User: I have a glutaredoxin from Candidatus Nanohalobia and a helical minibinder. How does the starting design sit on it?

Target: MSEEIEVFTTPTCPYCTKIKKWLDENNHSYKEHNVGEDKEQAKRMIQRTGQRGVPQTFIGDETVLGFQPDKIEKAIQKEIES

Starting binder: SLEDLYDRLSDDQKAKASVFMESLELIPMDEIAERSPEAARRIRRVMRDAMRDAMRVMRRALENDDQEGMQRLYEIDREMNREVNRIIREAQ

Backbone model:
């Protein structure tokens, strides 16, 4: 749909793998940023949230830290509702 | 050790703790130490204090049913990063 979801990850992070699997199973497309390799995206993540831990999921103006699918789903619903 | 405690956590507990574990690994200590050895020393102390607090939370969770305690890990991580970000900013 018209929502944009971004996930900030590292390759070795197990809960980054879990969050991506959950997004896929629930038919949410997303853009992935590897913050171990992409220093500009790591900087943007930290500037936005003040936090370094991954995964972080951006849904519009909302951010969700860690593997919290219930919060991600709530943020997606909020973004769909104008 | 922090890693030993982490390995013993349940999957739900690991999901909360993993944010803190990953945050520690993503602090660019080599880059910081190159620019400001003083900032690196301060950040190491912040990290050490945060690790101690996190280990206490994890240990309590393993010893008894401390459902509120594991949420504390998100706050420990946030407080640590706030301090680290401030130190980096002050050091330029």
């Amino acid at each position: 749909m018209s929502e944009e979801i971004e996930v900030f990850t590292t390759p070795t992070c197990p809960y980054c793998t879990k969050i991506k699997k959950w997004l896929d199973e629930n038919n949410h497309s997303y853009k992935e940023h590897n913050v171990g390799e992409d220093k500009e995206q790591a900087k943007r993540m930290i500037q936005r949230t003040g936090q370094r831990g991954v995964p972080q999921t951006f849904i519009g103006d909302e951010t969700v830290l860690g593997f919290q699918p219930d919060k991600i789903e709530k943020a997606i619903q909020k973004e769909i509702e104008s | 050790s922090l890693e030993d405690l982490y390995d013993r956590l349940s999957d739900d507990q690991k999901a909360k703790a993993s944010v803190f574990m990953e945050s520690l690994e993503l602090i660019p200590m080599d880059e910081i130490a190159e620019r400001s050895p003083e900032a690196a020393r301060r950040i190491r102390r912040v990290m050490r204090d945060a690790m101690r607090d996190a280990m206490r939370v994890m240990r309590r969770a393993l010893e008894n049913d401390d459902q509120e305690g594991m949420q504390r890990l998100y706050e420990i991580d946030r407080e640590m990063n706030r301090e680290v970000n401030r130190i980096i900013r002050e050091a330029q």

Model: The structures and outcomes here are all computed, with each effect judged from a predicted interface rather than measured. On binder helix 2, Asp11, Lys14, Ala15 and Ser18 gather around the target's Tyr15. Further along, Val19 meets target Leu65, Glu22 meets target Cys13 and Val54, and Leu26 meets target Thr10, Arg52 and Val54.

From helix 5, Tyr74 leans on target Leu65, while Arg78, Asn81 and Asn85 line the target's Gly50–Arg52 loop. Each round mutates the parent, meaning the best design so far.

User: The first round brings Tyr6→Trp, Ala15→Phe and Ser23→Val. Ala15 nestles against target Tyr15 with a backbone hydrogen bond, Tyr6 grazes that ring, and Ser23 brushes target Arg52 and Gly53. What happens?

Model: Predicted binding is much weaker, and the binder has no reliable placement. Phenylalanine may crowd alanine's close approach to the ring, though any of the three mutations could contribute.

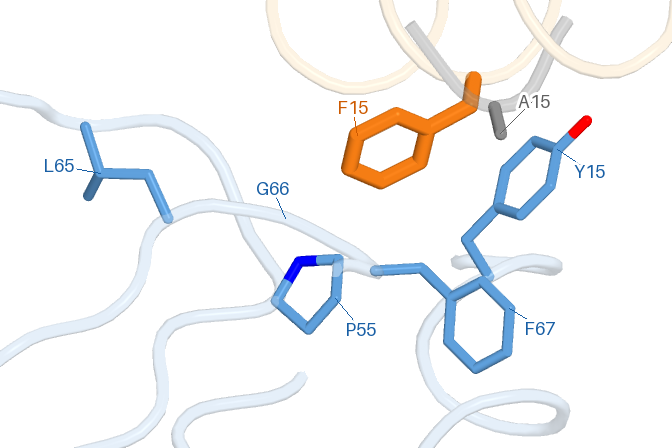
Ala15→Phe near target Tyr15 and Phe67, with the old side chain gray, the new one orange and target residues blue. In every panel, a dashed line is a polar contact in that particular model; the text counts only contacts that most of the models share.

User: What about Ala15→Met, Asn81→Ser and Ile88→Asp? Asn81 lies against target Gln51 and hydrogen-bonds to target Arg52, which Ile88 skims.

Model: The modelled interface deteriorates. Met15 reaches target Tyr15 and Phe67 but loses the backbone hydrogen bond, while Ser81 and Asp88 hardly engage the loop. Serine is probably too short to replace asparagine. New contacts elsewhere, including a salt bridge from binder Glu31 to target Lys39, do not compensate.

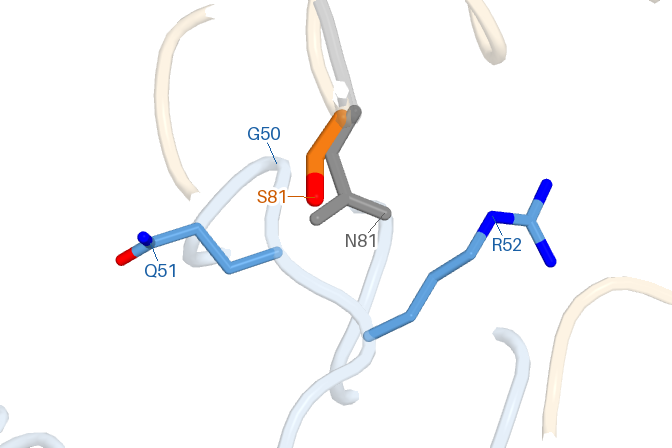
Asn81→Ser beside target Gly50, Gln51 and Arg52.

User: Next come Val19→Gly, Ser23→Ile, Leu24→Phe and Ile27→Leu. Val19 rests on target Leu65, Ser23 and Ile27 lightly touch target Arg52, and Leu24 has no lasting contact.

Model: The calculation strongly disfavors this set and finds no dependable arrangement. Glycine removes a hydrophobic contact and tends to loosen helices, making it one suspect among four.

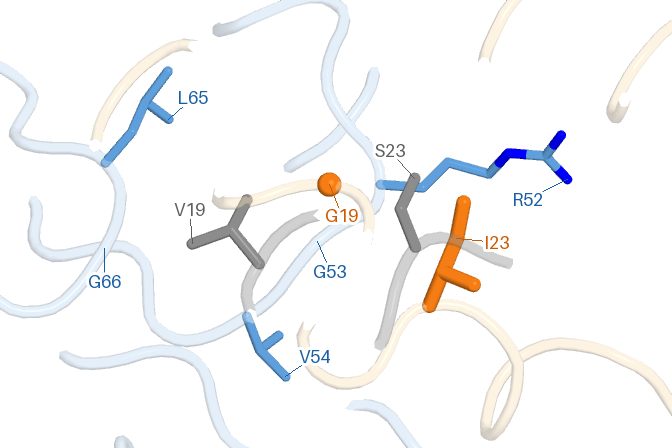
Val19→Gly and Ser23→Ile near target Arg52, Gly53 and Leu65.

User: And Val19→Gly, again at the contact with target Leu65, paired only with Arg72→Glu, which has no steady partner on the target?

Model: This is predicted to be very damaging, again leaving the complex uncertain. Since Arg72 lies outside the contacts, suspicion of glycine grows, although the charge reversal could affect the binder itself.

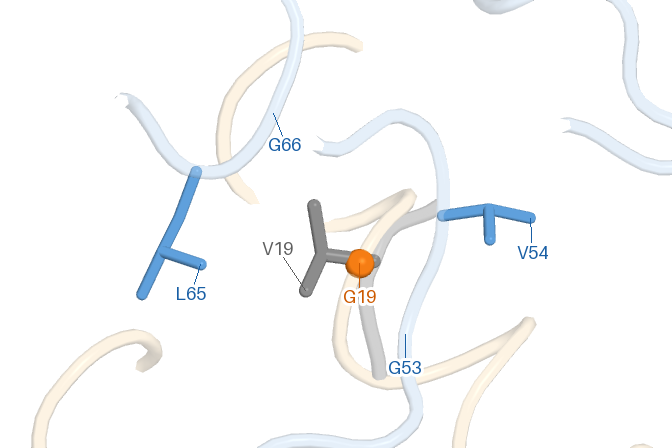
Val19→Gly facing target Gly53, Val54 and Leu65.

User: How do Ala15→Lys, Asn81→Tyr and Ile88→Leu fare? They replace the alanine at target Tyr15 and two neighbors of target Arg52.

Model: Predicted binding is far weaker, with no trustworthy docking. Lysine and tyrosine both add bulk where the chains come close, and tyrosine may be unable to reproduce asparagine's hydrogen bonding. Their effects cannot be separated.

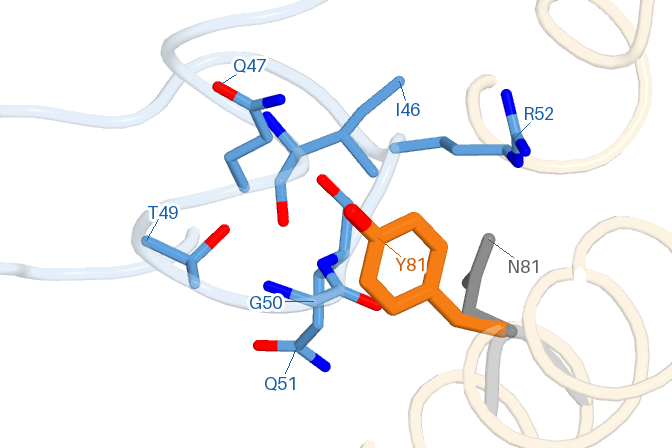
Asn81→Tyr, laid onto the parent's pose, near target Gly50, Gln51 and Arg52.

User: Suppose the mutations are Val19→Ile, at target Leu65, and Met55→Glu, away from the interface.

Model: They are predicted to be tolerated, with essentially no change, so the starting design stays the parent. Ile19 touches target Gly53, Val54, Leu65 and Gly66, while Glu55 makes no contact. The site seems to accept a slightly larger hydrophobic group, but the extra contacts bring no evident gain.

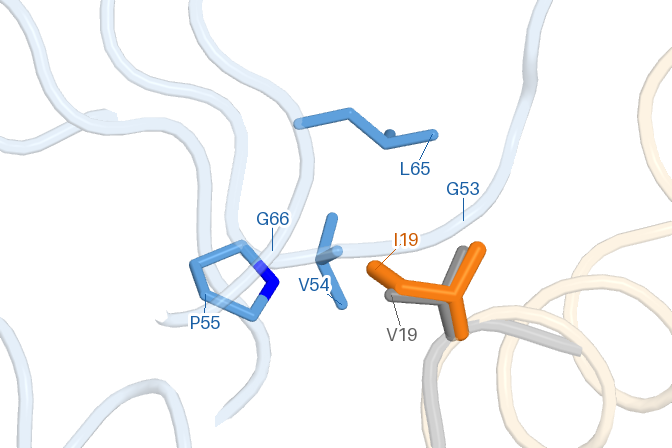
Val19→Ile among target Gly53, Val54, Leu65 and Gly66.

User: Now take Ser18→Val, Ile27→Thr and Tyr74→Trp. Ser18 touches target Tyr15, Ile27 grazes target Arg52, and Tyr74 covers target Leu65.

Model: The calculation disfavors them. Val18 and Thr27 keep similar contacts, but Trp74 trades target Leu65 for Gln68. Binder Ser23 gains a hydrogen bond to target Gly53, yet Arg78 leaves target Gln51 and Asn81 loses its bond to target Arg52. The larger ring may shift helix 5.

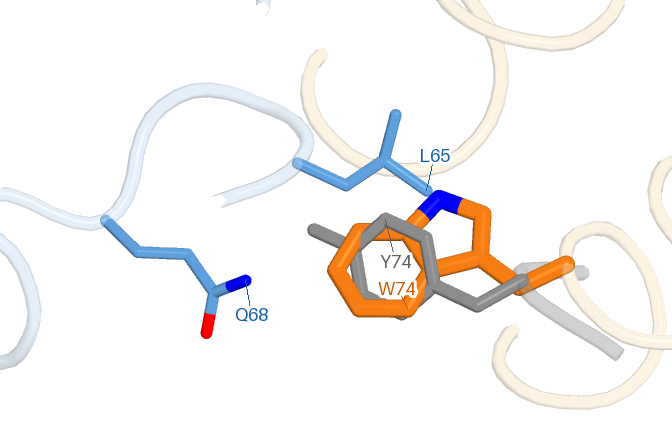
Tyr74→Trp near target Leu65 and Gln68.

User: What of Ser23→Thr, Ile43→Val and Asn85→Asp? Ser23 only brushes the target loop, Ile43 has no contact, and Asn85 hydrogen-bonds to target Arg52 and the Gly50 backbone.

Model: The modelled interface improves, and this becomes the parent. Thr23 hydrogen-bonds to the backbone of target Gly53, while Asp85 exchanges its earlier bonds for a salt bridge with target Arg52. Val43 stays clear, and binder Asn81 gains a bond to the target's Arg52 backbone. Threonine's methyl group may help orient its hydroxyl, but credit cannot be assigned to one mutation.

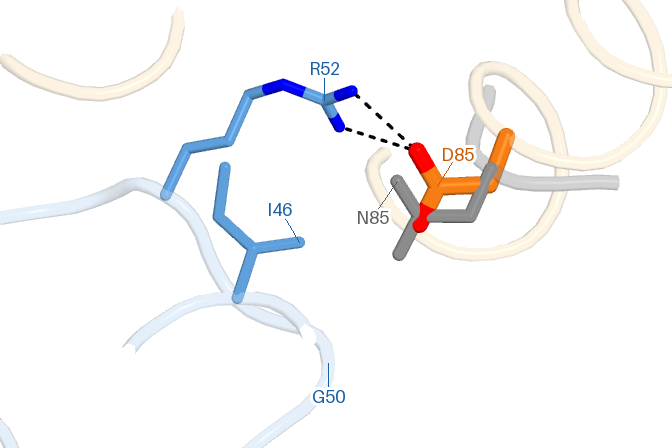
Asn85→Asp beside target Gly50 and Arg52.

User: On that parent come Tyr6→Leu, Pro28→Tyr and Tyr74→Asn. Tyr6 and Pro28 skim target Tyr15 and Arg52 respectively, and Tyr74 now spans target Leu65 and Gln68.

Model: Predicted binding becomes much weaker. Asn74 turns to hydrogen-bond with target Gln51, Leu6 loses touch, and Tyr28 grazes target Gly36 and Lys39. Binder Asp11 and Lys14 also let go of target Tyr15. New polar contacts at the loop apparently cannot repay the losses around target Tyr15 and Leu65.

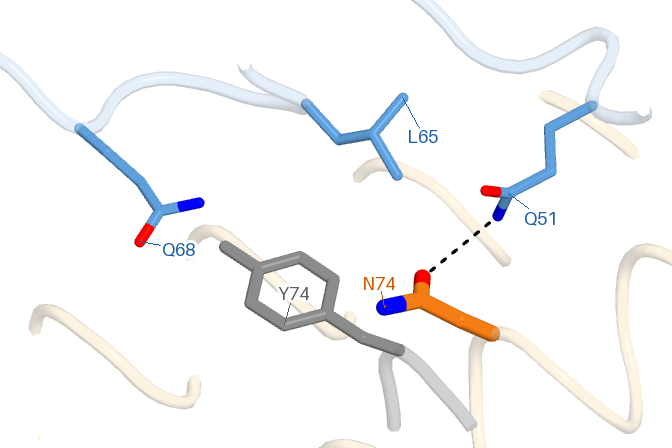
Tyr74→Asn near target Gln51, Leu65 and Gln68.

User: How about Leu26→Met and Asn81→Leu? Leu26 sits against target Arg52 and Val54, and Asn81 bonds to both the backbone and side chain of that arginine.

Model: The pair is heavily disfavored by the calculation, and no convincing complex emerges. Leucine is close to asparagine in size but its side chain cannot hydrogen-bond, a plausible cost here. The more flexible Met26 may also fit poorly.

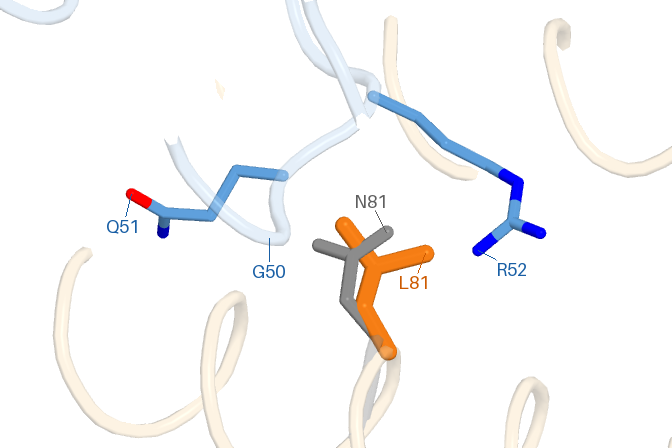
Asn81→Leu, laid onto the parent's pose, beside target Gln51 and Arg52.

User: Then there are Ser18→Ile, next to target Tyr15, and Asp85→Asn, at the salt bridge with target Arg52.

Model: Predicted binding is stronger, and both pass into the new parent. Ile18 stays against the ring, and Asn85 again hydrogen-bonds to target Gly50 and Arg52, although a few loop contacts from other binder residues lapse. Unlike aspartate, asparagine can donate a hydrogen bond to a backbone carbonyl, which may help. The reversal also suggests that Asp85 is not the source of the earlier gain.

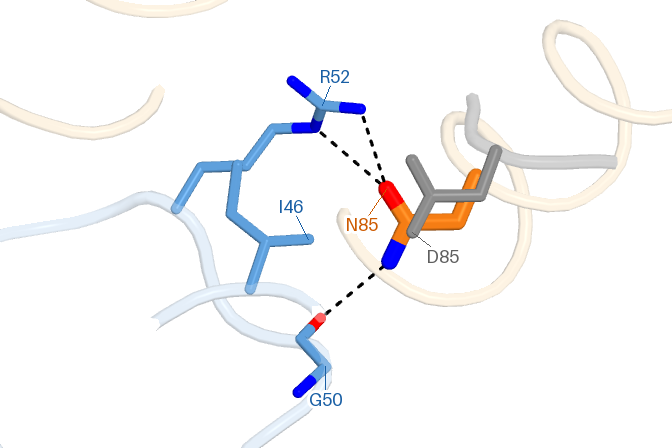
Asp85→Asn next to target Gly50 and Arg52.

User: What follows from Pro28→Glu, Met58→Phe and Tyr74→Phe? Pro28 brushes target Arg52, Met58 has no target partner, and Tyr74 lies on target Leu65.

Model: The modelled interface deteriorates sharply. Yet Glu28 forms a salt bridge with target Lys39, Phe74 keeps target Leu65, and Phe58 stays out of the interface. The contacts do not explain this result. Losing the loop proline, altering the binder's own packing or removing the tyrosine hydroxyl could each matter.

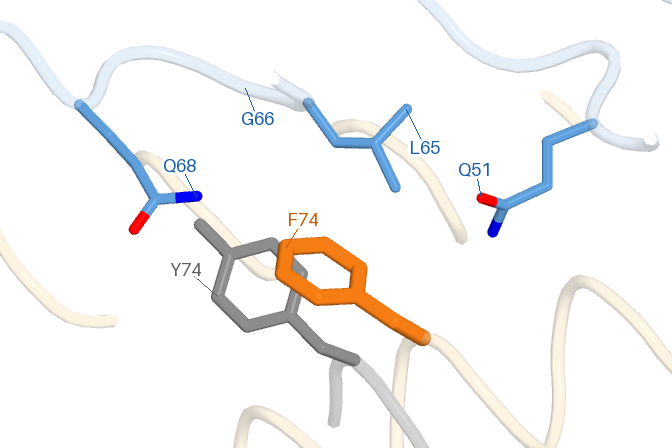
Tyr74→Phe near target Leu65 and Gln68.

User: Consider Ile18→Ser, Glu25→Arg, Asp65→Pro and Arg78→Gln. In this parent, only Ile18 has a steady contact, with target Tyr15.

Model: These are predicted to be advantageous, and all four carry forward. Ser18 still touches the ring, the other three remain without partners, and binder Ala15 regains its backbone hydrogen bond to target Tyr15. Serine and isoleucine each appear in a favored round, so neither is clearly preferred. Indirect effects, such as Pro65 stiffening a binder loop, are possible.

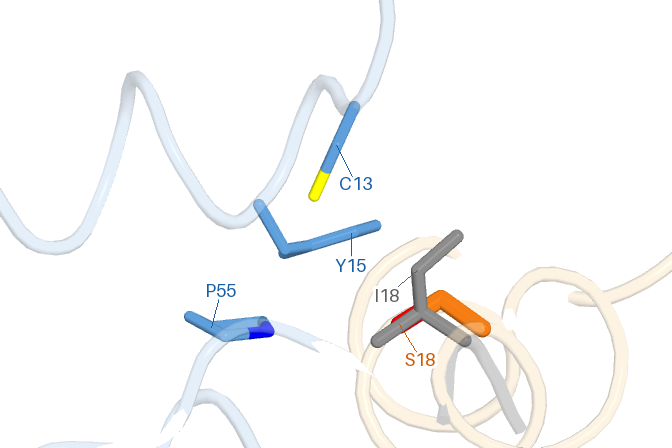
Ile18→Ser near target Cys13, Tyr15 and Pro55.

User: What about Ala15→Phe, Asp77→Asn and Asn81→Lys? Ala15 holds target Tyr15, Asp77 skims target Gln51 and Leu65, and Asn81 bonds to the target's Arg52 backbone.

Model: Predicted binding is far weaker, and the binder's position is unresolved. Phenylalanine again may not fit, while adding lysine and removing an acid could repel the positively charged target Arg52.

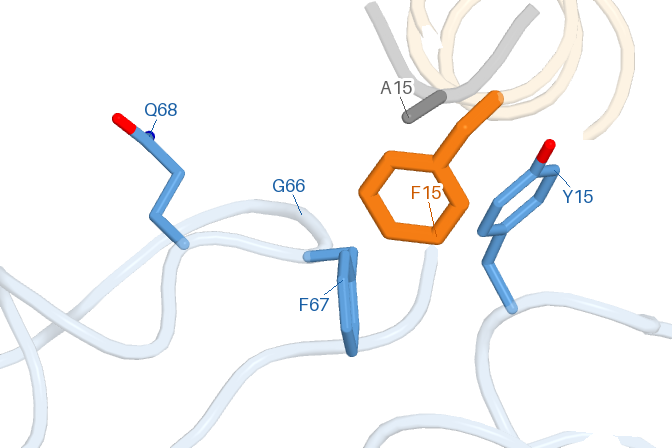
Ala15→Phe, laid onto the parent's pose, near target Tyr15 and Phe67.

User: And Asp11→Ala, Thr23→Val and Asn81→Ser? The old residues make backbone-involving hydrogen bonds with target Tyr15, Gly53 and Arg52, respectively.

Model: The calculation strongly disfavors the combination and cannot settle on a complex. Valine has threonine's shape without the hydroxyl, and serine lacks asparagine's reach, so two links to the target loop may vanish together. Alanine keeps its backbone, so its role is less clear.

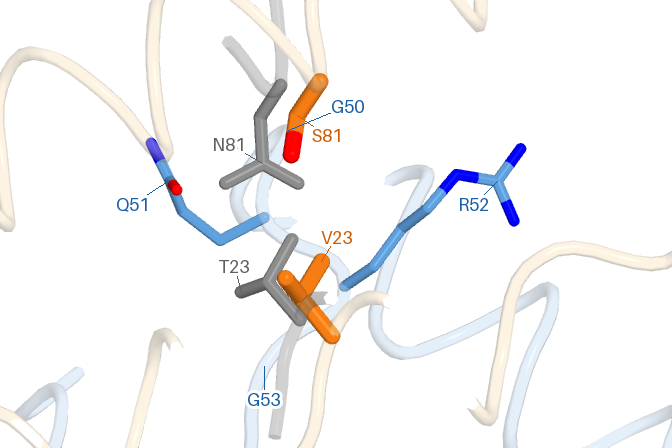
Asn81→Ser and Thr23→Val along target Gln51, Arg52 and Gly53.

User: Take Ser18→Pro, Leu26→Val and Tyr74→Phe. Ser18 meets target Tyr15, Leu26 target Thr10 and Val54, and Tyr74 target Leu65 and Gln68.

Model: The predicted damage is severe, with no reliable binding geometry. Proline probably disrupts helix 2, and valine may fall short of leucine's partners. Phe74 again appears in a disfavored set, but its own effect remains unknown.

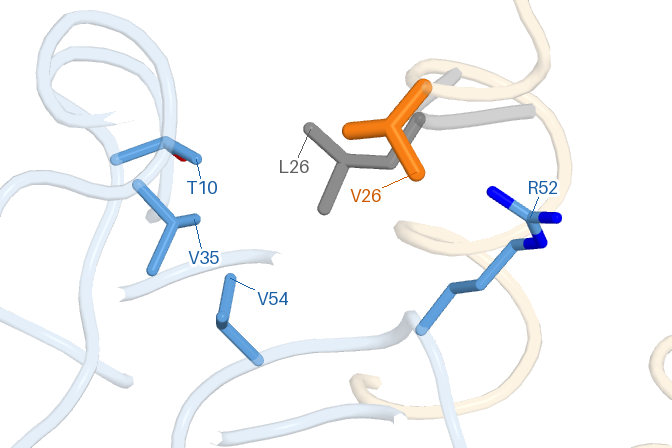
Leu26→Val near target Thr10, Arg52 and Val54.

User: How do Ala15→Ser, Thr23→Ser, Asp49→Glu and Gln78→Arg do? Ala15 and Thr23 hydrogen-bond to target Tyr15 and Gly53, and the other two have no steady contacts.

Model: The modelled interface deteriorates greatly. Ser15 and Ser23 touch target Tyr15 and Arg52 respectively, but both hydrogen bonds disappear, as does Asn81's bond to the target backbone. Glu49 stays clear, and Arg78 returns to target Gln51. Despite some added loop contacts, losing the backbone bonds plausibly costs more.

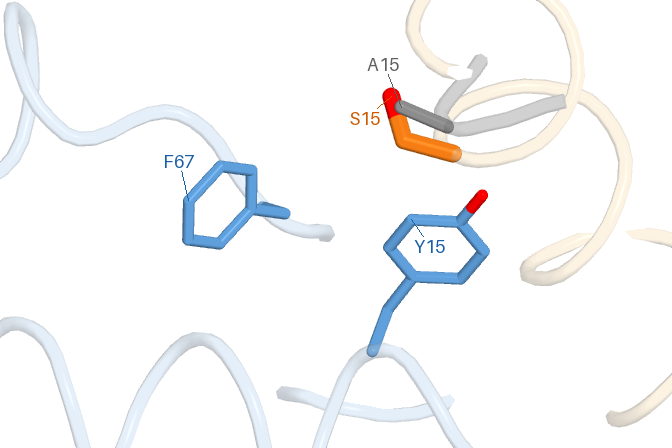
Ala15→Ser beside target Tyr15 and Phe67.

User: Which design is best overall?

Model: It is the parent from round 13, with much stronger predicted binding than the start and a confidently modelled interface. It carries Ser23→Thr, Glu25→Arg, Ile43→Val, Asp65→Pro and Arg78→Gln, of which only Thr23 steadily contacts the target.

Final binder: SLEDLYDRLSDDQKAKASVFMETLRLIPMDEIAERSPEAARRVRRVMRDAMRDAMRVMRRALENPDQEGMQRLYEIDQEMNREVNRIIREAQ

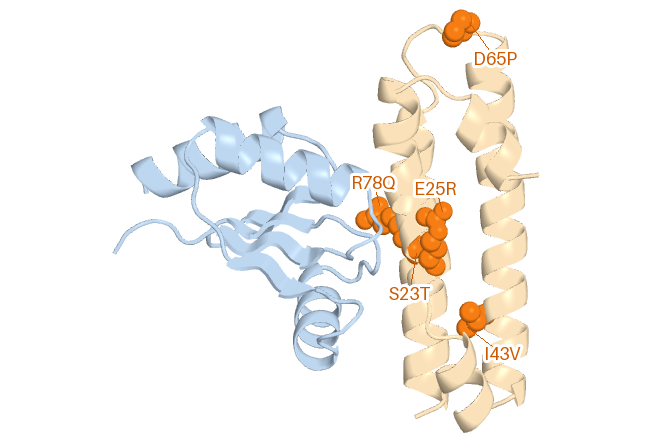
The final complex, with the target pale blue, the binder pale orange and side chains that differ from the start as orange spheres.

User: So what does this target want from a binder?

Model: The predictions favor a close fit around target Tyr15, with a small alanine at binder position 15, flanked by Asp11, Lys14 and serine or isoleucine at 18. Along the target's Gly50–Gly53 loop, they favor neutral hydrogen-bonding side chains: Thr23, Asn81 and Asn85, with aspartate workable at 85.

They also favor hydrophobic cover, with valine or isoleucine at 19 and Tyr74 over target Leu65, and Leu26 against target Thr10 and Val54. Binder Glu22 lies against target Cys13 and Val54, and Glu31 pairs with target Lys39, though neither is mutated here.

The calculation disfavors designs that put glycine or proline into helix 2 or replace Ala15, Leu26, Tyr74 or Asn81. Because the mutations come in groups, these preferences are inferences, best supported where different replacements repeatedly fare poorly, as at 15, 74 and 81.